# Editing an antibody Fv against a Bdellovibrionota S4 domain protein

The target is an RNA-binding S4 domain-containing protein from Bdellovibrionota, or possibly one domain of it: MQDFIPPKPPKSFRIVLELNRSEKRLDAVLLAAIKAQSEDLNLREITRTQYKELFKDGKILIKGQRATPSSSVAKGVTYVDILGFKNK

The starting binder is an antibody Fv: VH: QVQLVQSGAEVKKPGSSVKVSCKASGGNFDLNIFSWVRQAPGQGLEYLGEVAVALDTTNYNKKFKGRVTITADKSTSTAYMELSSLRSEDTAVYYCARSNRFIIPTVPRSEYWGQGTMVTVSS VL: DVVMTQSPLSLPVTLGQPASISCRSSQSVLLSDGSNYLNWFQQRPGQSPRRLIYKASNRDSGVPDRFSGSGSGTDFTLKISRVEAEDVGVYYCMQDLADPYTFGQGTKLEIK

The site includes a target strand (Val16 to Glu18), the following loop (Leu19, Asn20, Arg21, Glu23) and a helix face of small nonpolar residues (Ala28, Val29, Ala32, Ala33, Ala36). Heavy-chain loop CDR-H3 lies against the strand and helix. Heavy-chain Glu50 and light-chain Asp99 form salt bridges with target Arg21, while light-chain Leu31, Tyr37 and Leu97 gather around target Lys75.

All structures and binding outcomes here are computer predictions, not measurements. Numbering runs sequentially along each chain, and each trial edits the best design so far, called the baseline.

## Trial 1

Here we examine phenylalanine in place of heavy-chain Pro105, valine in place of light-chain Ser32 and tyrosine in place of light-chain Asp99. Predicted binding is diminished.

The phenylalanine reaches target Arg14 and Val16, but neither the valine nor the tyrosine finds a lasting partner. Target Arg21 loses its salt bridges to light-chain Asp99 and heavy-chain Glu50, which may outweigh the added packing.

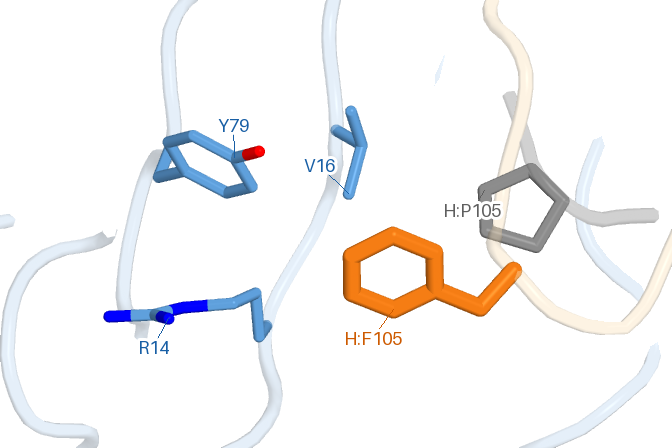
Phenylalanine in place of heavy-chain Pro105 near target Arg14, Val16 and Tyr79, with the old side chain gray, the new one orange and target residues blue. Throughout, dashed lines are the polar contacts of just the one model drawn; a bond that most other predictions lack is treated as absent in the text.

## Trial 2

With arginine in place of heavy-chain Thr57, lysine in place of heavy-chain Ile104 and glutamine in place of heavy-chain Arg109, predicted binding moves upward. This becomes the baseline.

In CDR-H2, the threonine only grazes target Glu23. The new arginine forms a salt bridge with it, hydrogen-bonds to target Asn20 and lies against target Arg21 despite their like charges. The lysine trades isoleucine's helix packing for contact with target Val16 and a salt bridge to target Glu39. The glutamine turns a salt bridge with target Glu18 into a hydrogen bond. The new charge pairs plausibly help, but this trial cannot divide the credit.

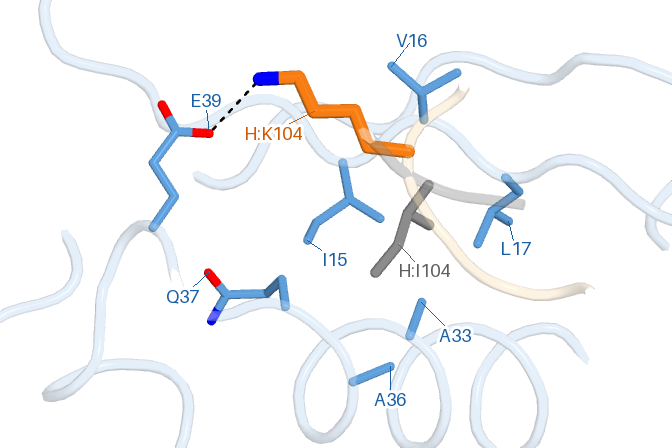
Lysine in place of heavy-chain Ile104, with target Val16, Leu17, Ala33, Ala36, Gln37 and Glu39.

## Trial 3

The predicted effect of proline in place of light-chain Leu97 is reduced target engagement.

This CDR-L3 leucine rests against target Lys75. Proline offers a backbone hydrogen bond instead, and light-chain Tyr37 also loses its packing there. A lysine has a long hydrocarbon stem, and covering it seems worth more than the contacts gained.

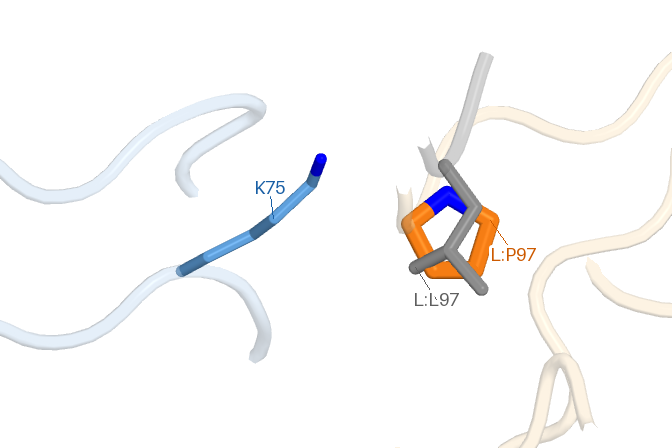
Proline in place of light-chain Leu97, with target Lys75.

## Trial 4

This variant's heavy chain has threonine in place of both Ile33 and Glu50, tyrosine in place of Arg57 and arginine in place of Lys104. Predicted affinity falls sharply.

The binder cannot be placed reliably, so its new contacts are unknown. In the baseline, heavy-chain Ile33, Glu50 and Arg57 all meet target Asn20, so disruption around that loop is a reasonable guess.

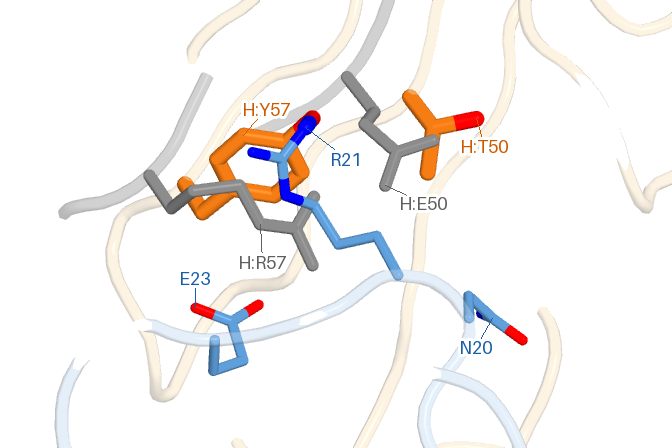
Tyrosine in place of heavy-chain Arg57 and threonine in place of heavy-chain Glu50, with target Asn20, Arg21 and Glu23.

## Trial 5

In the heavy chain, methionine in place of Leu31, tyrosine in place of Arg57 and lysine in place of Arg101 make a far poorer predicted binder.

The tyrosine lies against target Arg21 and Glu23 but has no charge to pair with the latter, and heavy-chain Glu50 loses its salt bridge too. The methionine keeps target Ala36 but lets go of Ala32. A new salt bridge from the lysine to target Glu18 apparently cannot compensate.

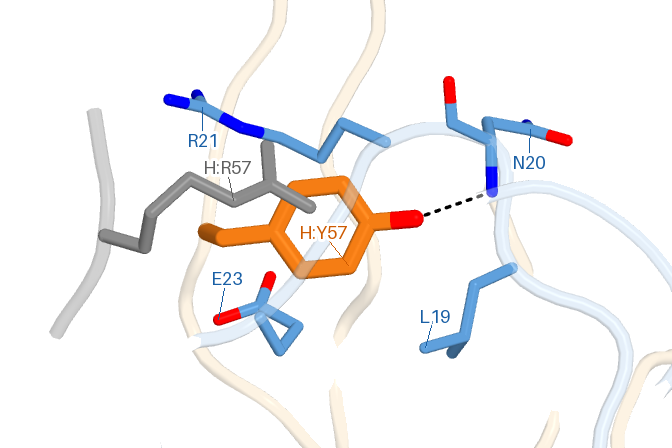
Tyrosine in place of heavy-chain Arg57, with target Leu19, Asn20, Arg21 and Glu23.

## Trial 6

As for serine in place of heavy-chain Arg57, phenylalanine in place of heavy-chain Arg101 and valine in place of heavy-chain Lys104, the design is predicted to bind far worse.

The serine hydrogen-bonds to target Arg21 and Glu23, the phenylalanine meets target Leu19 and Glu23, and the valine makes no persistent contact. The salt bridges to target Glu23 and Glu39 disappear, a likely part of the cost.

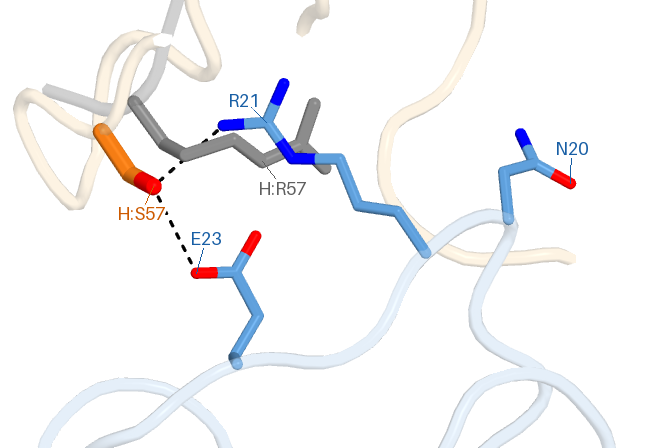
Serine in place of heavy-chain Arg57, with target Asn20, Arg21 and Glu23.

## Trial 7

Here we examine tryptophan in place of heavy-chain Asn59, asparagine in place of heavy-chain Arg101 and aspartate in place of light-chain Tyr101. Predicted binding is greatly diminished.

The aspartate gains a salt bridge to target Arg21 but gives up the tyrosine's packing, while the tryptophan touches that arginine without the former hydrogen bond. The new asparagine only skims the target, and heavy-chain Arg57 loosens from target Asn20 and Arg21. Extra charge seems a poor substitute for a close fit.

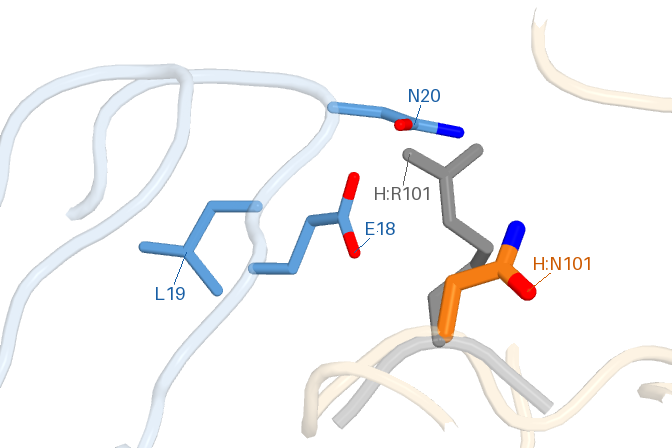
Asparagine in place of heavy-chain Arg101, with target Glu18, Leu19 and Asn20.

## Trial 8

With serine in place of heavy-chain Arg57 as the only edit, predicted binding moves steeply downward.

Serine hydrogen-bonds to target Arg21 and Glu23, but the salt bridge to Glu23, the packing against Arg21 and the bond to target Asn20 are gone. This isolates the position's importance and suggests that polarity cannot replace arginine's reach and charge.

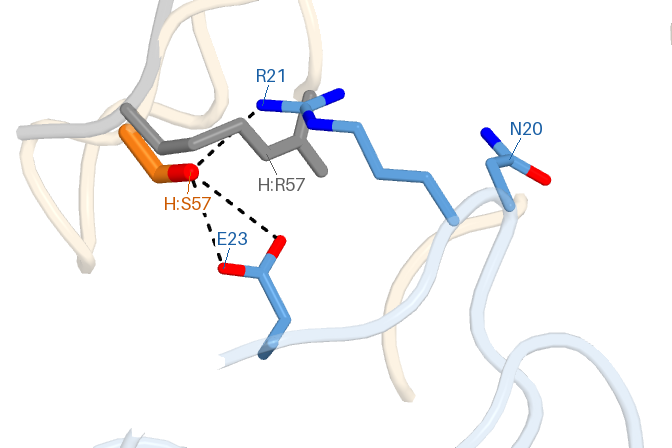
Serine in place of heavy-chain Arg57, with target Asn20, Arg21 and Glu23.

## Trial 9

Tryptophan in place of heavy-chain Phe102 comes with three light-chain edits: arginine in place of Ser32, tyrosine in place of Asp96 and phenylalanine in place of Tyr101. The predicted effect is reduced engagement.

The tryptophan shifts packing from target Leu19 and Val29 to Ala32 and Ala33. The arginine pairs with target Asp3, and the new tyrosine touches target Asn20. However, the new phenylalanine lacks a hydroxyl to bond with target Arg21, and heavy-chain Glu50 and Arg57 lose their hydrogen bonds to target Asn20. These central losses may outweigh the gains.

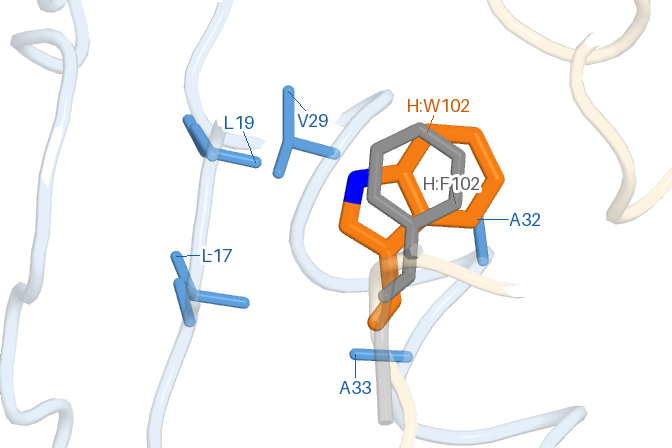
Tryptophan in place of heavy-chain Phe102, with target Leu17, Leu19, Val29, Ala32 and Ala33.

## Trial 10

For the variant with glycine in place of heavy-chain Arg101, predicted affinity rises. The edit joins the baseline.

The arginine's packing against target Asn20 goes, as does the bond from heavy-chain Gln109 to target Glu18. In exchange, neighbouring heavy-chain Phe102 gains a backbone-to-backbone hydrogen bond with target Glu18 and contact with target Ala32. Small, flexible glycine probably lets CDR-H3 settle against the strand.

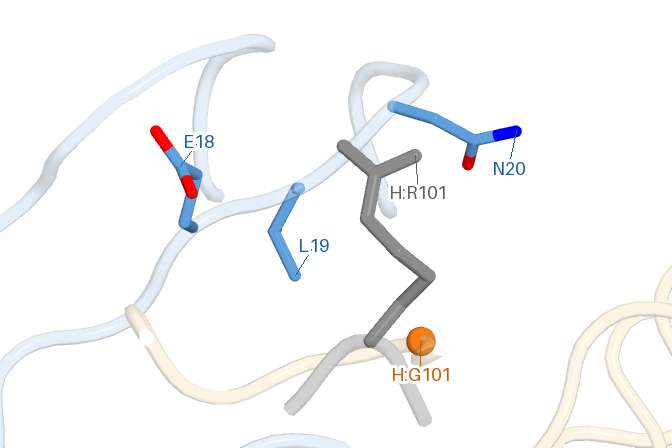
Glycine in place of heavy-chain Arg101, with target Glu18, Leu19 and Asn20.

## Trial 11

Relative to the baseline, leucine in place of heavy-chain Phe102 makes a poorer predicted binder.

Leucine keeps the backbone bond to target Glu18 and the contact with target Ala32, but loses target Leu19. In these surroundings, the smaller side chain may fill the space between loop and helix less well.

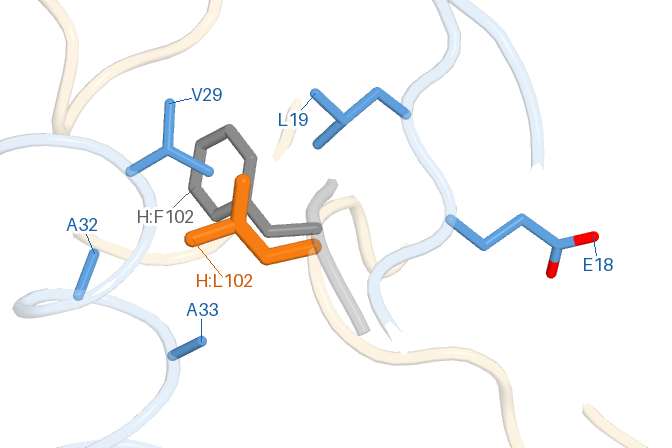
Leucine in place of heavy-chain Phe102, with target Glu18, Leu19, Val29, Ala32 and Ala33.

## Trial 12

As for leucine in place of both heavy-chain Ile33 and Phe102, with asparagine in place of light-chain Leu31, predicted binding ends up worse.

Heavy-chain Leu33 still meets target Asn20, but heavy-chain Leu102 now only brushes target Glu18 and Leu19. The polar asparagine largely gives up the packing against target Lys75. Either loss could contribute.

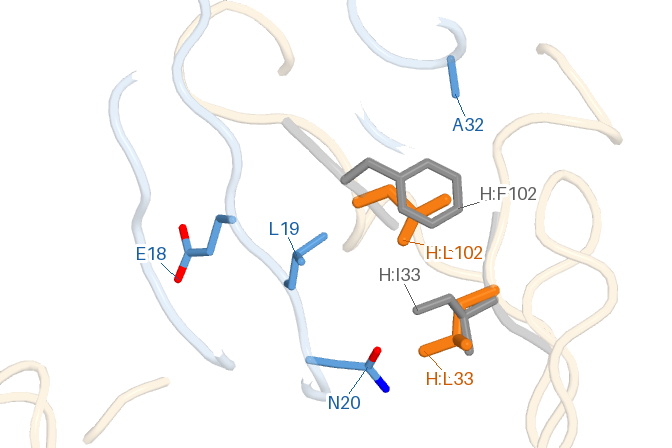
Leucine in place of heavy-chain Phe102 and Ile33, with target Glu18, Leu19, Asn20 and Ala32.

## Trial 13

Here tyrosine in place of heavy-chain Arg57 is examined alone. Predicted binding is greatly diminished.

No dependable arrangement of the complex emerges, so there are no new contacts to interpret. Large tyrosine and small serine both lack a positive charge, which points to the salt bridge with target Glu23 as a likely need.

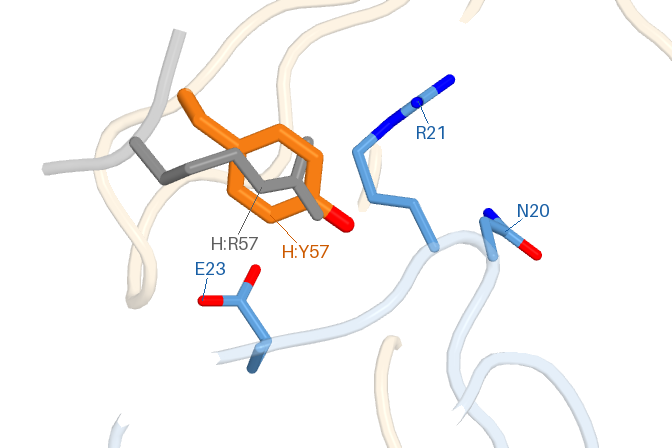
Tyrosine in place of heavy-chain Arg57, with target Asn20, Arg21 and Glu23.

## Trial 14

The edits are leucine in place of heavy-chain Ile33, methionine in place of heavy-chain Glu50, aspartate in place of light-chain Leu97 and threonine in place of light-chain Asp99. Predicted binding moves steeply downward.

The binder's placement is again uncertain. Judging from the baseline, the edits remove the acidic partners of target Arg21 and some nonpolar cover from target Lys75, though no single edit can be blamed.

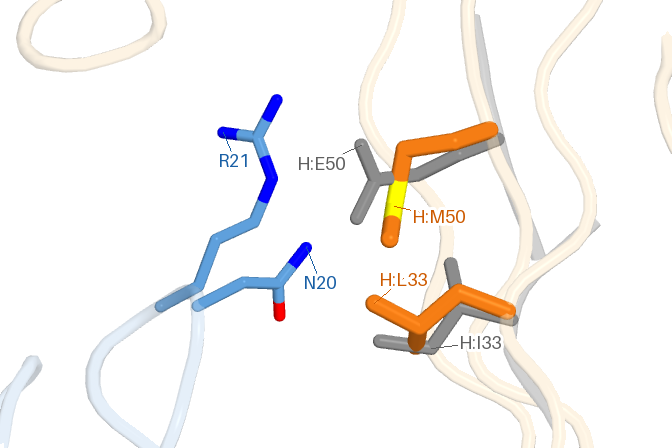
Methionine in place of heavy-chain Glu50 and leucine in place of heavy-chain Ile33, overlaid on the baseline's pose with target Asn20 and Arg21.

## Trial 15

The predicted effect of asparagine in place of heavy-chain Arg57 is greatly reduced engagement.

Asparagine hydrogen-bonds to target Glu23 but loses the contacts with target Asn20 and Arg21. As with serine, a neutral hydrogen bond seems unable to stand in for a long, charged side chain spanning the loop.

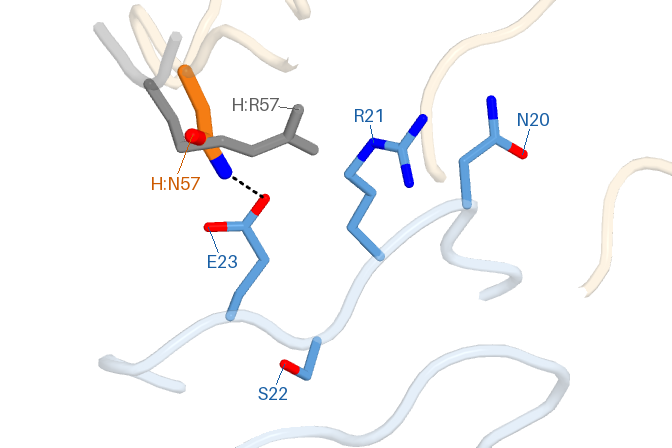
Asparagine in place of heavy-chain Arg57, with target Asn20, Arg21, Ser22 and Glu23.

## Trial 16

For the variant with leucine in place of each of heavy-chain Asp30, Ile33, Ala52 and Phe102, predicted affinity rises. All four edits enter the baseline.

Heavy-chain Leu102 keeps the backbone bond to target Glu18 and rests on target Ala32 and Ala33, while heavy-chain Leu33 stays against target Asn20. Heavy-chain Leu30 and Leu52, at positions previously without stable contacts, just graze target Ala36 and Glu23 respectively. Heavy-chain Asn28 gains a hydrogen bond to the backbone of target Ala36, though some other contacts are lost.

The contacts do not clearly explain the gain. Since heavy-chain Leu102 alone is unfavorable, the combination may fit the helix in a way that the single edit cannot.

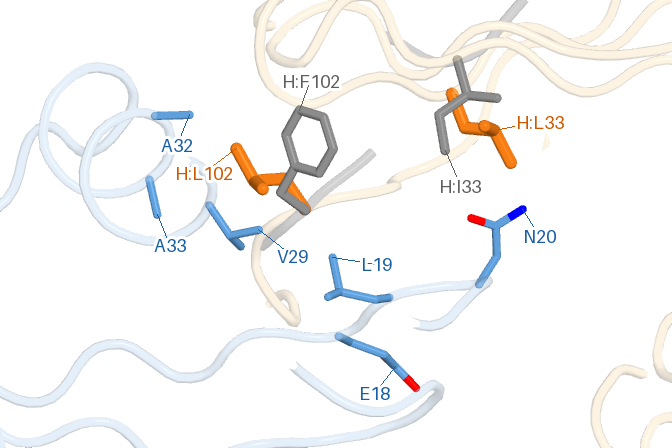
Leucine in place of heavy-chain Phe102 and Ile33, with target Glu18, Leu19, Asn20, Val29, Ala32 and Ala33.

## Trial 17

Relative to the baseline, histidine in place of heavy-chain Gly101 makes a poorer predicted binder.

Histidine lies against target Leu19 and Asn20, where glycine makes little contact, so lost contacts do not explain the result. As in trial 10, the loop may benefit from glycine's small size or backbone freedom.

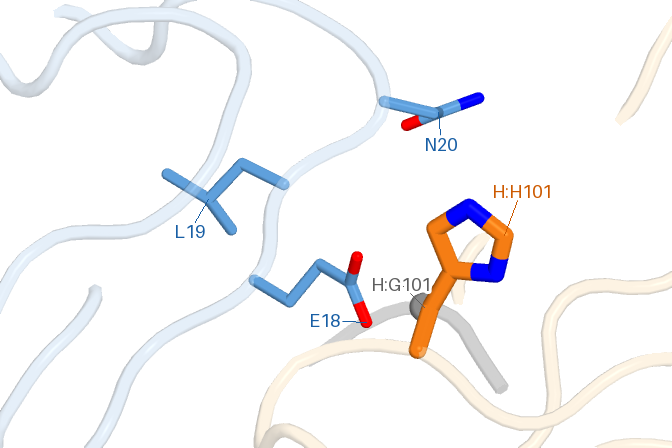
Histidine in place of heavy-chain Gly101, with target Glu18, Leu19 and Asn20.

## What this target wants from a binder

The best design comes from trial 16 and is predicted to bind far better than the start: VH: QVQLVQSGAEVKKPGSSVKVSCKASGGNFLLNLFSWVRQAPGQGLEYLGEVLVALDRTNYNKKFKGRVTITADKSTSTAYMELSSLRSEDTAVYYCARSNGLIKPTVPQSEYWGQGTMVTVSS VL: DVVMTQSPLSLPVTLGQPASISCRSSQSVLLSDGSNYLNWFQQRPGQSPRRLIYKASNRDSGVPDRFSGSGSGTDFTLKISRVEAEDVGVYYCMQDLADPYTFGQGTKLEIK

Its heavy chain carries Leu30, Leu33, Leu52, Arg57, Gly101, Leu102, Lys104 and Gln109, and its light chain is unchanged. In this confidently modelled interface, heavy-chain Lys104 forms its salt bridge with target Glu18 and bonds backbone to backbone with target Val16.

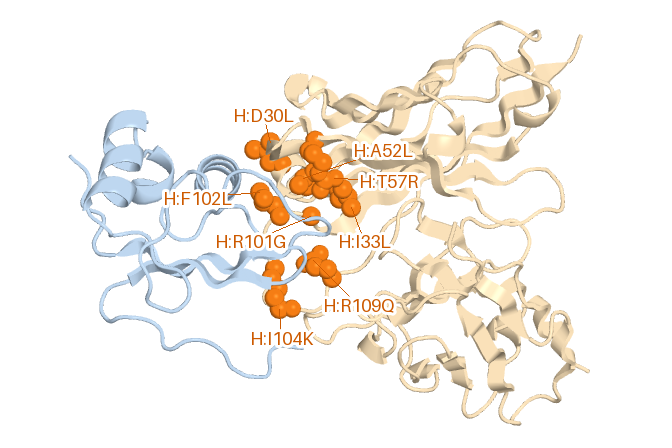
The whole final complex, with the target pale blue, the binder pale orange and side chains that differ from the start as orange spheres.

The predictions most clearly favor arginine at heavy-chain position 57, spanning target Asn20, Arg21 and Glu23. Serine, asparagine and tyrosine each cost heavily there. They also favor surrounding target Arg21 with acids (heavy-chain Glu50, light-chain Asp99) and hydrogen-bonding partners (heavy-chain Asn59, light-chain Tyr101), although that evidence comes from combined edits.

Along the target strand, they favor glycine at heavy-chain position 101 over arginine or histidine, with CDR-H3 pairing through its backbone. The helix face appears to suit nonpolar side chains at heavy-chain positions 31, 102 and 103, though leucine at 102 is favored only together with the other edits of trial 16. Target Lys75 appears to want cover from light-chain Leu31, Tyr37 and Leu97.

Above all, the predictions argue against trading the fitted polar network around target Asn20, Arg21 and Glu23 for extra bulk or for new contacts at the edge of the site.